# Reading a minibinder interface on a bacterial tRNA methyltransferase

The target is a bacterial tRNA (cytidine(34)-2'-O)-methyltransferase, an enzyme that methylates a ribose in the anticodon of certain tRNAs.

Target sequence: MPKIVLFNPEIPPNTGNIARLCVATDCELHLIKPLGFSLSDRYLKRAGLDYWEYLKLFVHNSFQDFLEVHNGDLYFFSSKGTKIYTQIDYKEDDYLIFGSETLGFPSNIFEDFKDRIYTIPMFGKVRCLNLSNSVAIVLYEALRRLRGF

The binder is a minibinder of 83 residues, starting from this sequence: MIEVSKEEPNLYLLRVDTPLLGRPLLYQGYFAARRDPDGTIDAMLMAYQFKGETQEEMEALVAFVRENLEALKELVREFVRRQ

Predicted complex (target, then binder):
Amino acid sequence: MPKIVLFNPEIPPNTGNIARLCVATDCELHLIKPLGFSLSDRYLKRAGLDYWEYLKLFVHNSFQDFLEVHNGDLYFFSSKGTKIYTQIDYKEDDYLIFGSETLGFPSNIFEDFKDRIYTIPMFGKVRCLNLSNSVAIVLYEALRRLRGF
Amino acid sequence: MIEVSKEEPNLYLLRVDTPLLGRPLLYQGYFAARRDPDGTIDAMLMAYQFKGETQEEMEALVAFVRENLEALKELVREFVRRQ
Repeated sequence: MPKIVLFNPEIPPNTGNIARLCVATDCELHLIKPLGFSLSDRYLKRAGLDYWEYLKLFVHNSFQDFLEVHNGDLYFFSSKGTKIYTQIDYKEDDYLIFGSETLGFPSNIFEDFKDRIYTIPMFGKVRCLNLSNSVAIVLYEALRRLRGF
Repeated sequence: MIEVSKEEPNLYLLRVDTPLLGRPLLYQGYFAARRDPDGTIDAMLMAYQFKGETQEEMEALVAFVRENLEALKELVREFVRRQ
């Protein structure tokens, strides 16, 4: 099953919606500190309260701590990516990594992982999607490829 | 070892050494908890925290927490009661 990683997430409703998506798909959800909210935040609890204890939620103190435990390929999703998310040959234990809502990824991510940065094409006047929409689009493309639907 | 620390208002980190996979493994996890006006304490597992564990070790710790969830919640409730 693909694993969702949120790099420095800032907005509790976005993380709450993604958590519900991860429970529905039985995906691990990984959060990279710092967070722009408390894990006790009301919006987060409200969005997923009944299903929360089914969630495989993992919190890492830093991106480096995450890198020490990951066991699959890393893919980063950013509006600044030049490759399209549908071009990935998705594998079962891939990590699908999304930047923060306001700052995206720091420059060292773009430097260190430049061949792993992908985008969702935009056709309208908005340059990026809400984080939870981006996660849902990418996750279900990965699942479509892996499950053959 | 069993240790609870207050990380933020209504957020607590629980640390427990567990004898899993033939060796002690450290469970670390975040619990949200608050005292209600009637004196009861509502506690919920929010997240796991790992550092350096293998995938097998992480799976074993997740299974341990799920099998012992009410006992782990009670450790957090006892800490909150003493605050």

The site on the target comprises a strand running from Lys56 to His60, a loop carrying Lys33, Ser38, Leu39 and Ser40, and helical segments bearing Arg42, Lys45, Trp52 and Tyr54. All structures and binding outcomes here come from computation, not measurement.

Each trial alters the reference, meaning the best design so far, and is compared with it. The starting design is the first reference. Below, target residues are identified as such, and all others belong to the binder.

## Trial 1

Problem: Leu11 rests against target Leu39 and Ser40, while Leu45 only grazes target Trp52 and Glu53. What follows from arginine in place of Leu11 and tyrosine in place of Leu45?

Solution: Computed binding goes down sharply, and the reference stays. No reliable bound structure emerges. A charged arginine may suit the nonpolar target Leu39 poorly, but this trial cannot separate the two replacements.

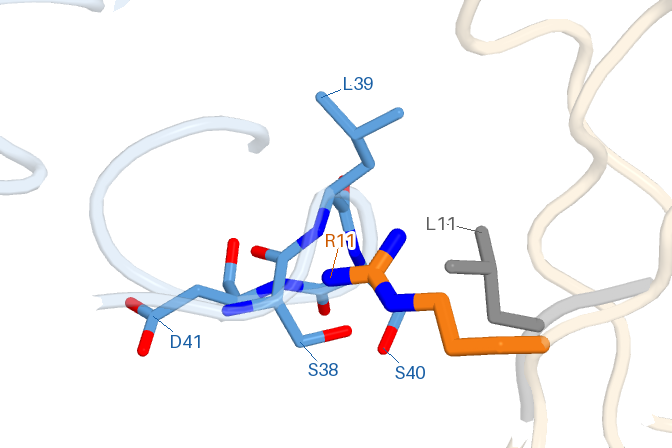
Arginine (orange) in place of Leu11 (gray), overlaid on the reference pose beside target Ser38, Leu39, Ser40 and Asp41 (blue). Throughout, dashed lines are the polar contacts of just the one model drawn; the text goes by what most predictions agree on, which may be fewer bonds.

## Trial 2

Problem: Ala47, on the binder's fourth strand, sits against target Leu57. How does leucine in place of Ala47 fare?

Solution: The variant is expected to be a much weaker binder and is set aside. Its position on the target is uncertain. The space probably fits a methyl group and little more.

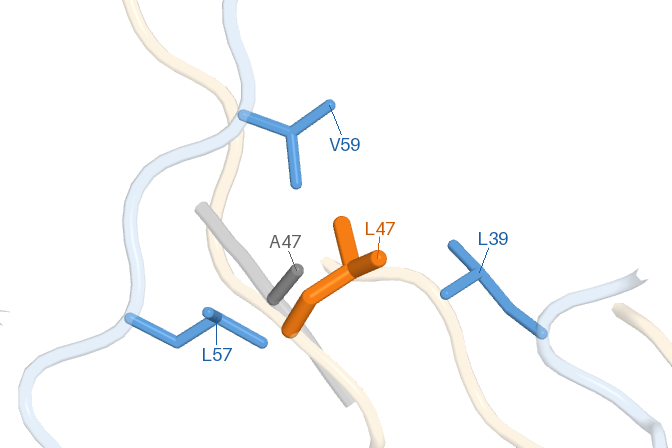
Leucine in place of Ala47, with target Leu39, Leu57 and Val59.

## Trial 3

Problem: Leu45, on the same strand, brushes target Trp52 and Glu53. What does phenylalanine in place of Leu45 do?

Solution: Computed binding holds about level, so the reference is kept. The ring only skims target Trp52, apparently adding no useful packing.

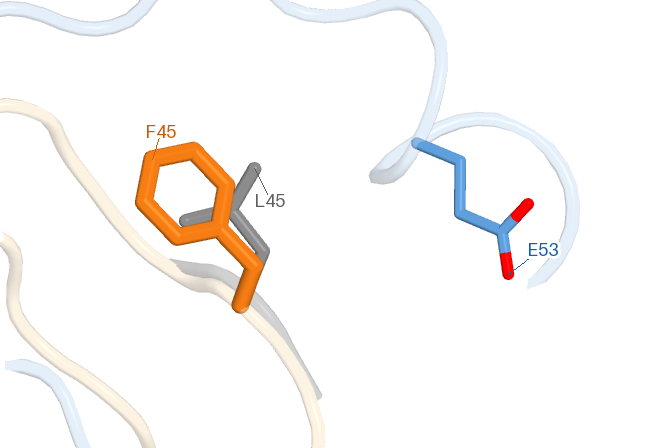
Phenylalanine in place of Leu45, with target Glu53.

## Trial 4

Problem: Met46, on the fourth strand, lies against target Trp52 and hydrogen bonds to it through the binder's backbone. What is the effect of leucine in place of Met46?

Solution: The replacement is computed to be unfavorable and is dropped. Leucine keeps the backbone bond but packs against target Leu39 and Ser40 instead. Pro9 loses its backbone hydrogen bond to target Ser40, while Gln49 gains a bond to target Asn61. Branched leucine may crowd the target loop where flexible methionine reaches the tryptophan.

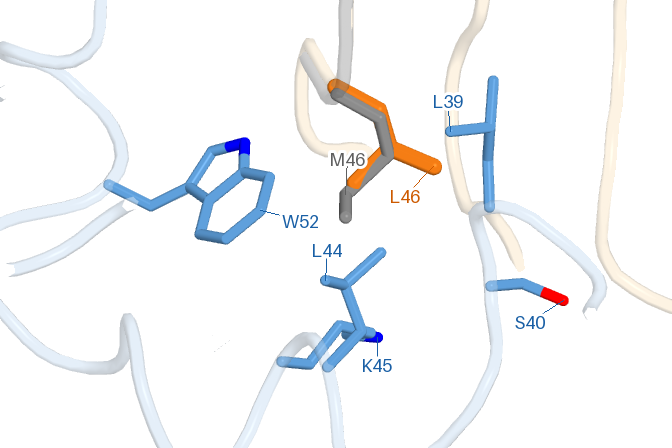
Leucine in place of Met46, with target Leu39, Ser40, Leu44, Lys45 and Trp52.

## Trial 5

Problem: Tyr30, on the third strand, hydrogen bonds to target Lys33 and leans on target Leu39. What happens with glutamate in place of Tyr30?

Solution: Computed binding is about the same, and the reference stands. Glutamate forms a salt bridge with target Lys33, but neither it nor Leu11 now packs against the target loop. Ala32 and Arg34 meet target Tyr43, and Arg34 nears the like charge of target Arg46. Gains and losses plausibly cancel.

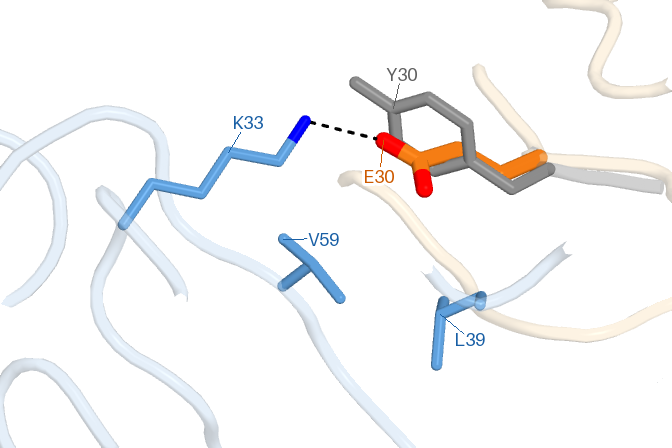
Glutamate in place of Tyr30, with target Lys33, Leu39 and Val59.

## Trial 6

Problem: Leu11 contacts target Leu39 and Ser40, and Ala32 touches that same serine. What comes of phenylalanine in place of Leu11 with asparagine in place of Ala32?

Solution: A weaker binder is expected, so neither is kept. The complex cannot be modelled with confidence. Both side chains grow, and either could crowd the target loop.

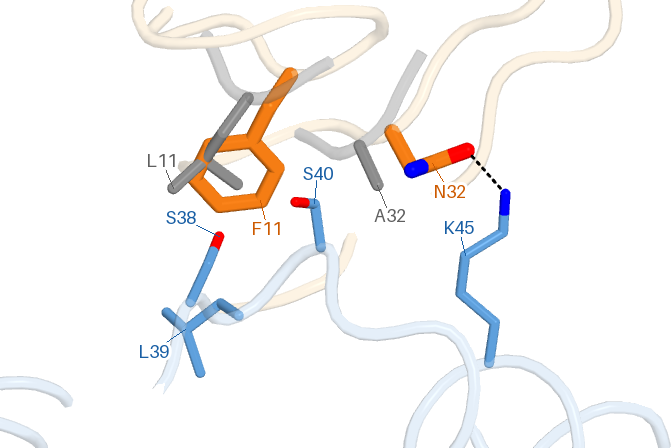
Phenylalanine in place of Leu11 and asparagine in place of Ala32, with target Ser38, Leu39, Ser40 and Lys45.

## Trial 7

Problem: On the binder's helix, Val62 meets target Phe58 and Lys73 forms a salt bridge with target Glu53. How do glutamate in place of Val62 and asparagine in place of Lys73 fare?

Solution: The pair is computed to be strongly unfavorable and is discarded. No dependable pose is found. Burying a carboxylate against an aromatic ring is a likely cost, though removing the lysine may also contribute.

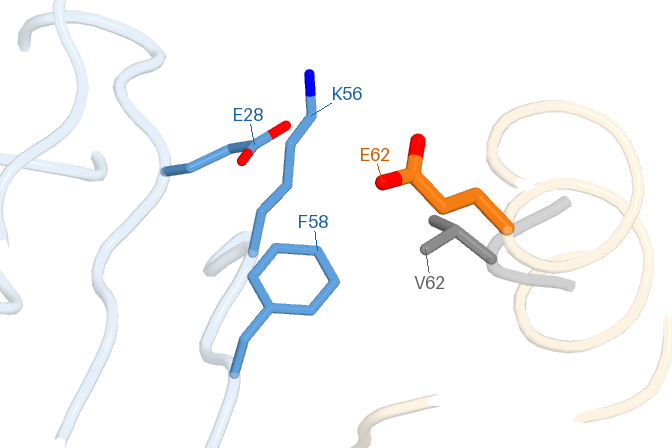
Glutamate in place of Val62, overlaid on the reference pose beside target Glu28, Lys56 and Phe58.

## Trial 8

Problem: From the second strand, Leu11 covers target Leu39 and Ser40. What does alanine in place of Leu11 do on its own?

Solution: Computed binding goes down, and leucine stays. Alanine scarcely reaches target Ser40 and misses target Leu39, although Met44 picks up target Glu53. A methyl group seems too short to supply leucine's packing.

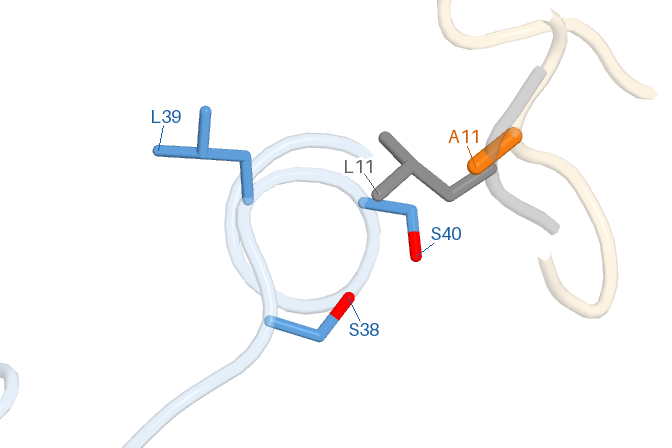
Alanine in place of Leu11, with target Ser38, Leu39 and Ser40.

## Trial 9

Problem: Arg34, on the third strand, has no lasting contact with the target. What results from glutamate in place of Arg34?

Solution: This variant is expected to be a stronger binder and becomes the reference. Glu34 forms a salt bridge with target Lys45, which also comes to rest against Ala32 and Met46. Reversing the charge probably suits this positively charged target helix. The bridge from Lys73 to target Glu53 disappears, suggesting that it is dispensable.

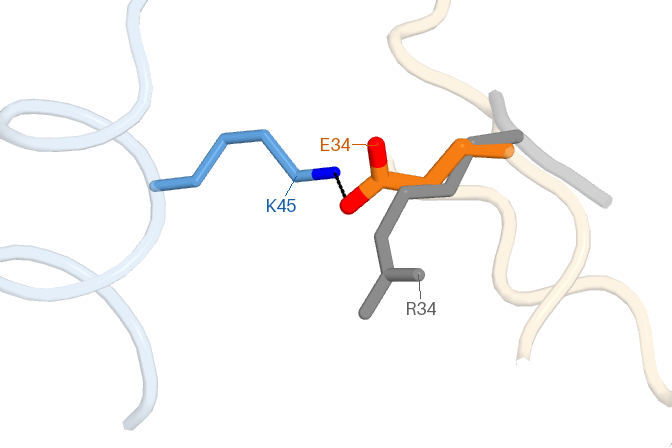
Glutamate in place of Arg34, with target Lys45.

## Trial 10

Problem: In the new reference, Gln49 on the fourth strand hydrogen bonds to target Asn61. What changes with asparagine in place of Gln49?

Solution: The replacement is computed to be roughly neutral and is not carried forward. The shorter amide loses the bond and only grazes target Val59 and Asn61. Meanwhile Glu34 gains a salt bridge with target Arg42, which may compensate.

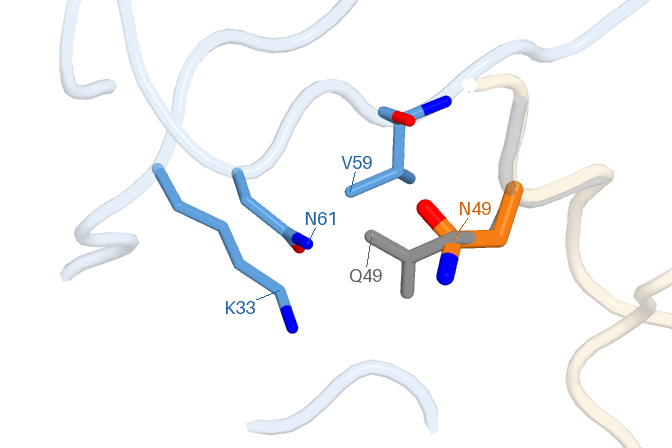
Asparagine in place of Gln49, with target Lys33, Val59 and Asn61.

## Trial 11

Problem: Tyr48 pairs backbone to backbone with target Leu57 and Val59, and it packs against target Phe58. How does glutamine in place of Tyr48 compare?

Solution: Computed binding goes down, leaving the reference unchanged. Glutamine retains those contacts and Ala47 gains target Leu39, but Arg66 loses its hydrogen bond to the backbone of target Tyr54. That loss may matter, and a slim polar side chain probably covers target Phe58 less well than a ring.

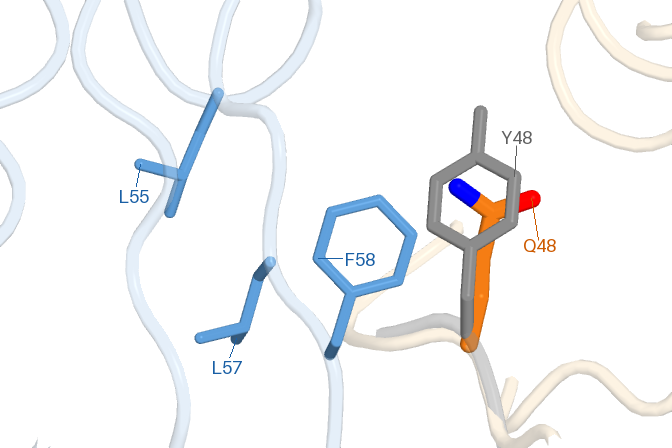
Glutamine in place of Tyr48, with target Leu55, Leu57 and Phe58.

## Trial 12

Problem: Glu8, on the first strand, hydrogen bonds to target Ser38. What follows from threonine in place of Glu8?

Solution: A much weaker binder is expected, and glutamate is retained. Threonine still hydrogen bonds to target Ser38, so the contacts do not explain the drop. Glutamate's length or charge may matter.

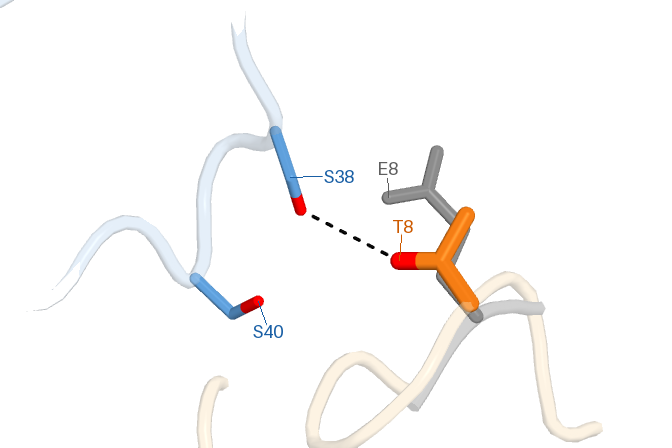
Threonine in place of Glu8, with target Ser38 and Ser40.

## Trial 13

Problem: Neither Thr18, on the second strand, nor Pro24, on the third, consistently touches the target. What happens with valine in place of Thr18 and threonine in place of Pro24?

Solution: Computed binding goes up, and both replacements join Glu34 in the reference. Neither new residue engages the target, though Ala47 gains target Val59 and Met58 shifts from target Phe58 to target Val69. Valine and threonine both suit strands, whereas proline interrupts their hydrogen bonding, so the pair may steady the binder's sheet. Their separate contributions are unknown.

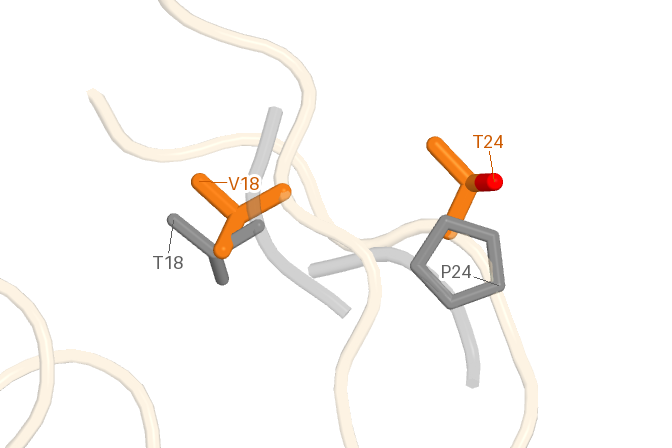
Valine in place of Thr18 and threonine in place of Pro24, with no target residue near enough to draw.

## Trial 14

Problem: Phe50, in the loop after the fourth strand, lies against target Phe58. What is the effect of valine in place of Phe50?

Solution: The replacement is computed to be strongly favorable and enters the reference. Val50 contacts target Phe58 and His60, and its backbone hydrogen bonds with that of target Val59. Gln49 now bonds to target Lys33, target Asn61 and the backbone of target Val59. The smaller side chain probably lets the strands pair further along. That seems to outweigh the lost packing of Ala47 on target Val59 and Met58 on target Val69, and the lost bond from Gln55 to target Asn71.

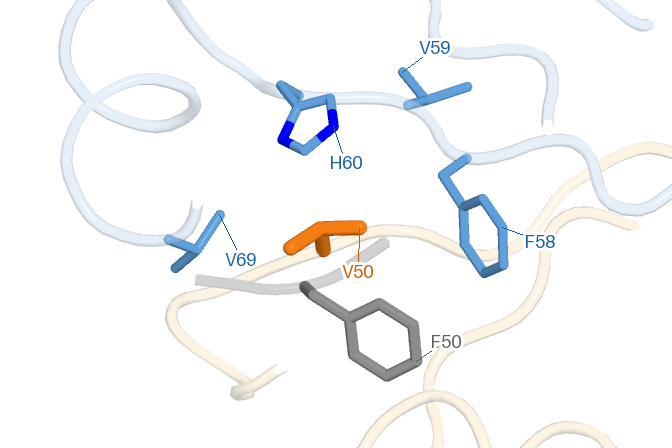
Valine in place of Phe50, with target Phe58, Val59, His60 and Val69.

## Trial 15

Problem: Leu45 now makes only glancing contact with target Trp52. How does tyrosine in place of Leu45 fare alone?

Solution: The variant is expected to be a weaker binder and is not adopted. Tyrosine also just brushes target Trp52, Val50 gains packing with target Val59 and Val69, and Glu59 moves away from the like charge of target Glu28. These contacts do not account for the loss. Since phenylalanine is tolerated in an earlier reference, the hydroxyl may be the difficulty.

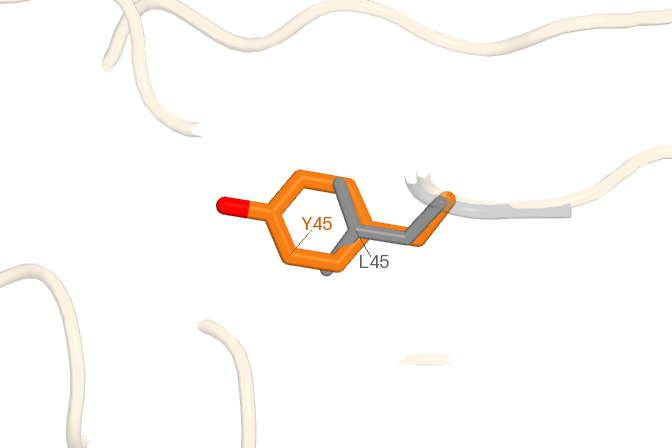
Tyrosine in place of Leu45, with no target residue near enough to draw.

## Trial 16

Problem: Asn10, in a binder loop, lightly touches target Ser40. What does serine in place of Asn10 do?

Solution: Computed binding hardly moves, and the reference remains. Serine makes the same faint contact, suggesting that either small polar residue serves here.

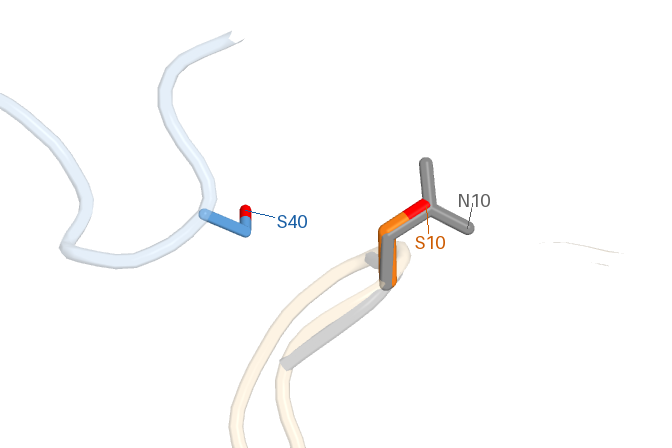
Serine in place of Asn10, with target Ser40.

## Trial 17

Problem: Asn10 skims target Ser40, and Ala47 nestles against target Leu57. What comes of threonine in place of Asn10 with asparagine in place of Ala47?

Solution: Computed binding goes down steeply, and both are dropped. No trustworthy arrangement of the complex is obtained. Given the result with leucine in Trial 2, crowding at binder position 47 is the likelier cause, although neither replacement is tested alone.

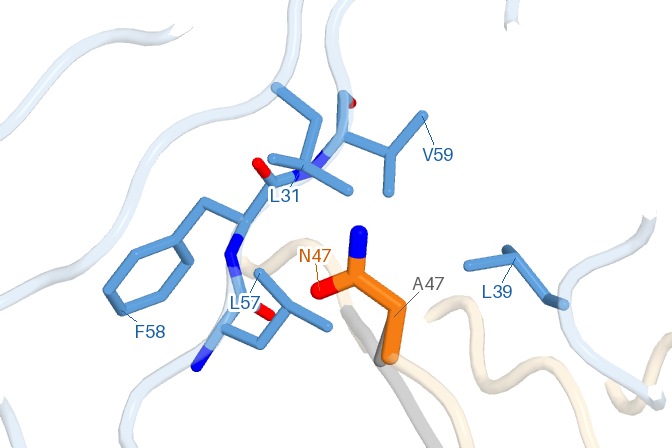
Asparagine in place of Ala47, overlaid on the reference pose beside target Leu31, Leu39, Leu57, Phe58 and Val59.

## Trial 18

Problem: Tyr30 offers a hydrogen bond to target Lys33 and packing to target Leu39. How does isoleucine in place of Tyr30 compare?

Solution: The replacement is computed to be unfavorable, so tyrosine stays. Isoleucine touches target Leu39 and Val59 but cannot bond to the lysine. Elsewhere, Val50 packs against target Val59, Gln55 bonds to target Lys3, and Arg66 approaches the like charge of target Lys56. Because glutamate is tolerated here, the missing polar partner for target Lys33 is a plausible cause.

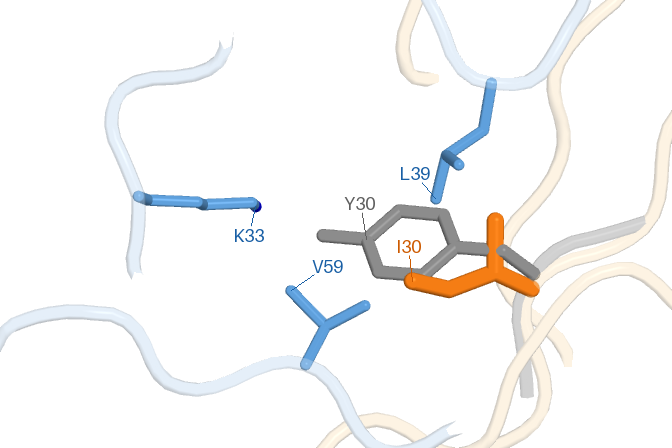
Isoleucine in place of Tyr30, with target Lys33, Leu39 and Val59.

## The overall best design

The reference from Trial 14 ranks highest and is expected to be a much stronger binder than the start. It carries valine in place of Thr18, threonine in place of Pro24, glutamate in place of Arg34 and valine in place of Phe50.

Final sequence: MIEVSKEEPNLYLLRVDVPLLGRTLLYQGYFAAERDPDGTIDAMLMAYQVKGETQEEMEALVAFVRENLEALKELVREFVRRQ

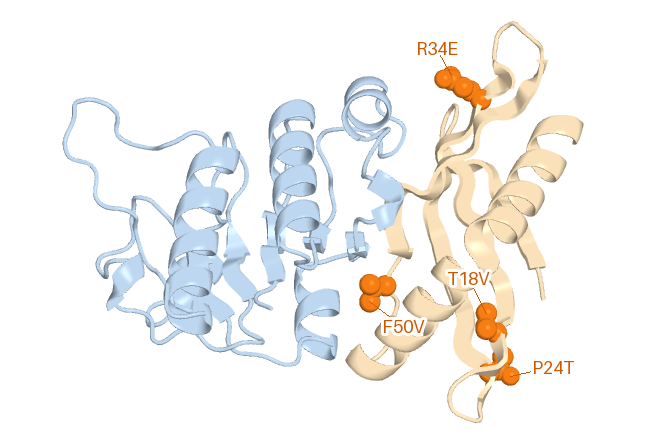
The whole final complex, with the target pale blue, the binder pale orange and side chains that differ from the start as orange spheres.

## What this target wants from a binder

The predictions favor an interface built on strand pairing, with the backbones of Tyr48 and Val50 bonded to the target strand at Leu57 and Val59. Along this stretch of the binder they prefer a tiny side chain at 47, an aromatic ring at 48 and a compact nonpolar residue at 50. Flexible Met46 reaches target Trp52, while nonpolar Met58 and Val62 help cover target Phe58.

Around that core, the predictions favor glutamate at binder position 34, facing target Arg42 and Lys45, and a polar partner for target Lys33 at binder position 30. Leu11 and Glu8 are the preferred residues against the target loop. Strand-friendly residues away from the interface may help as well.

The computed results argue against enlarging Ala47, trimming Leu11, or putting threonine at binder position 8, tyrosine at 45 or leucine at 46. More tentatively, since the evidence comes from paired replacements, they also discourage charge at binder positions 11 and 62, where the target presents nonpolar side chains.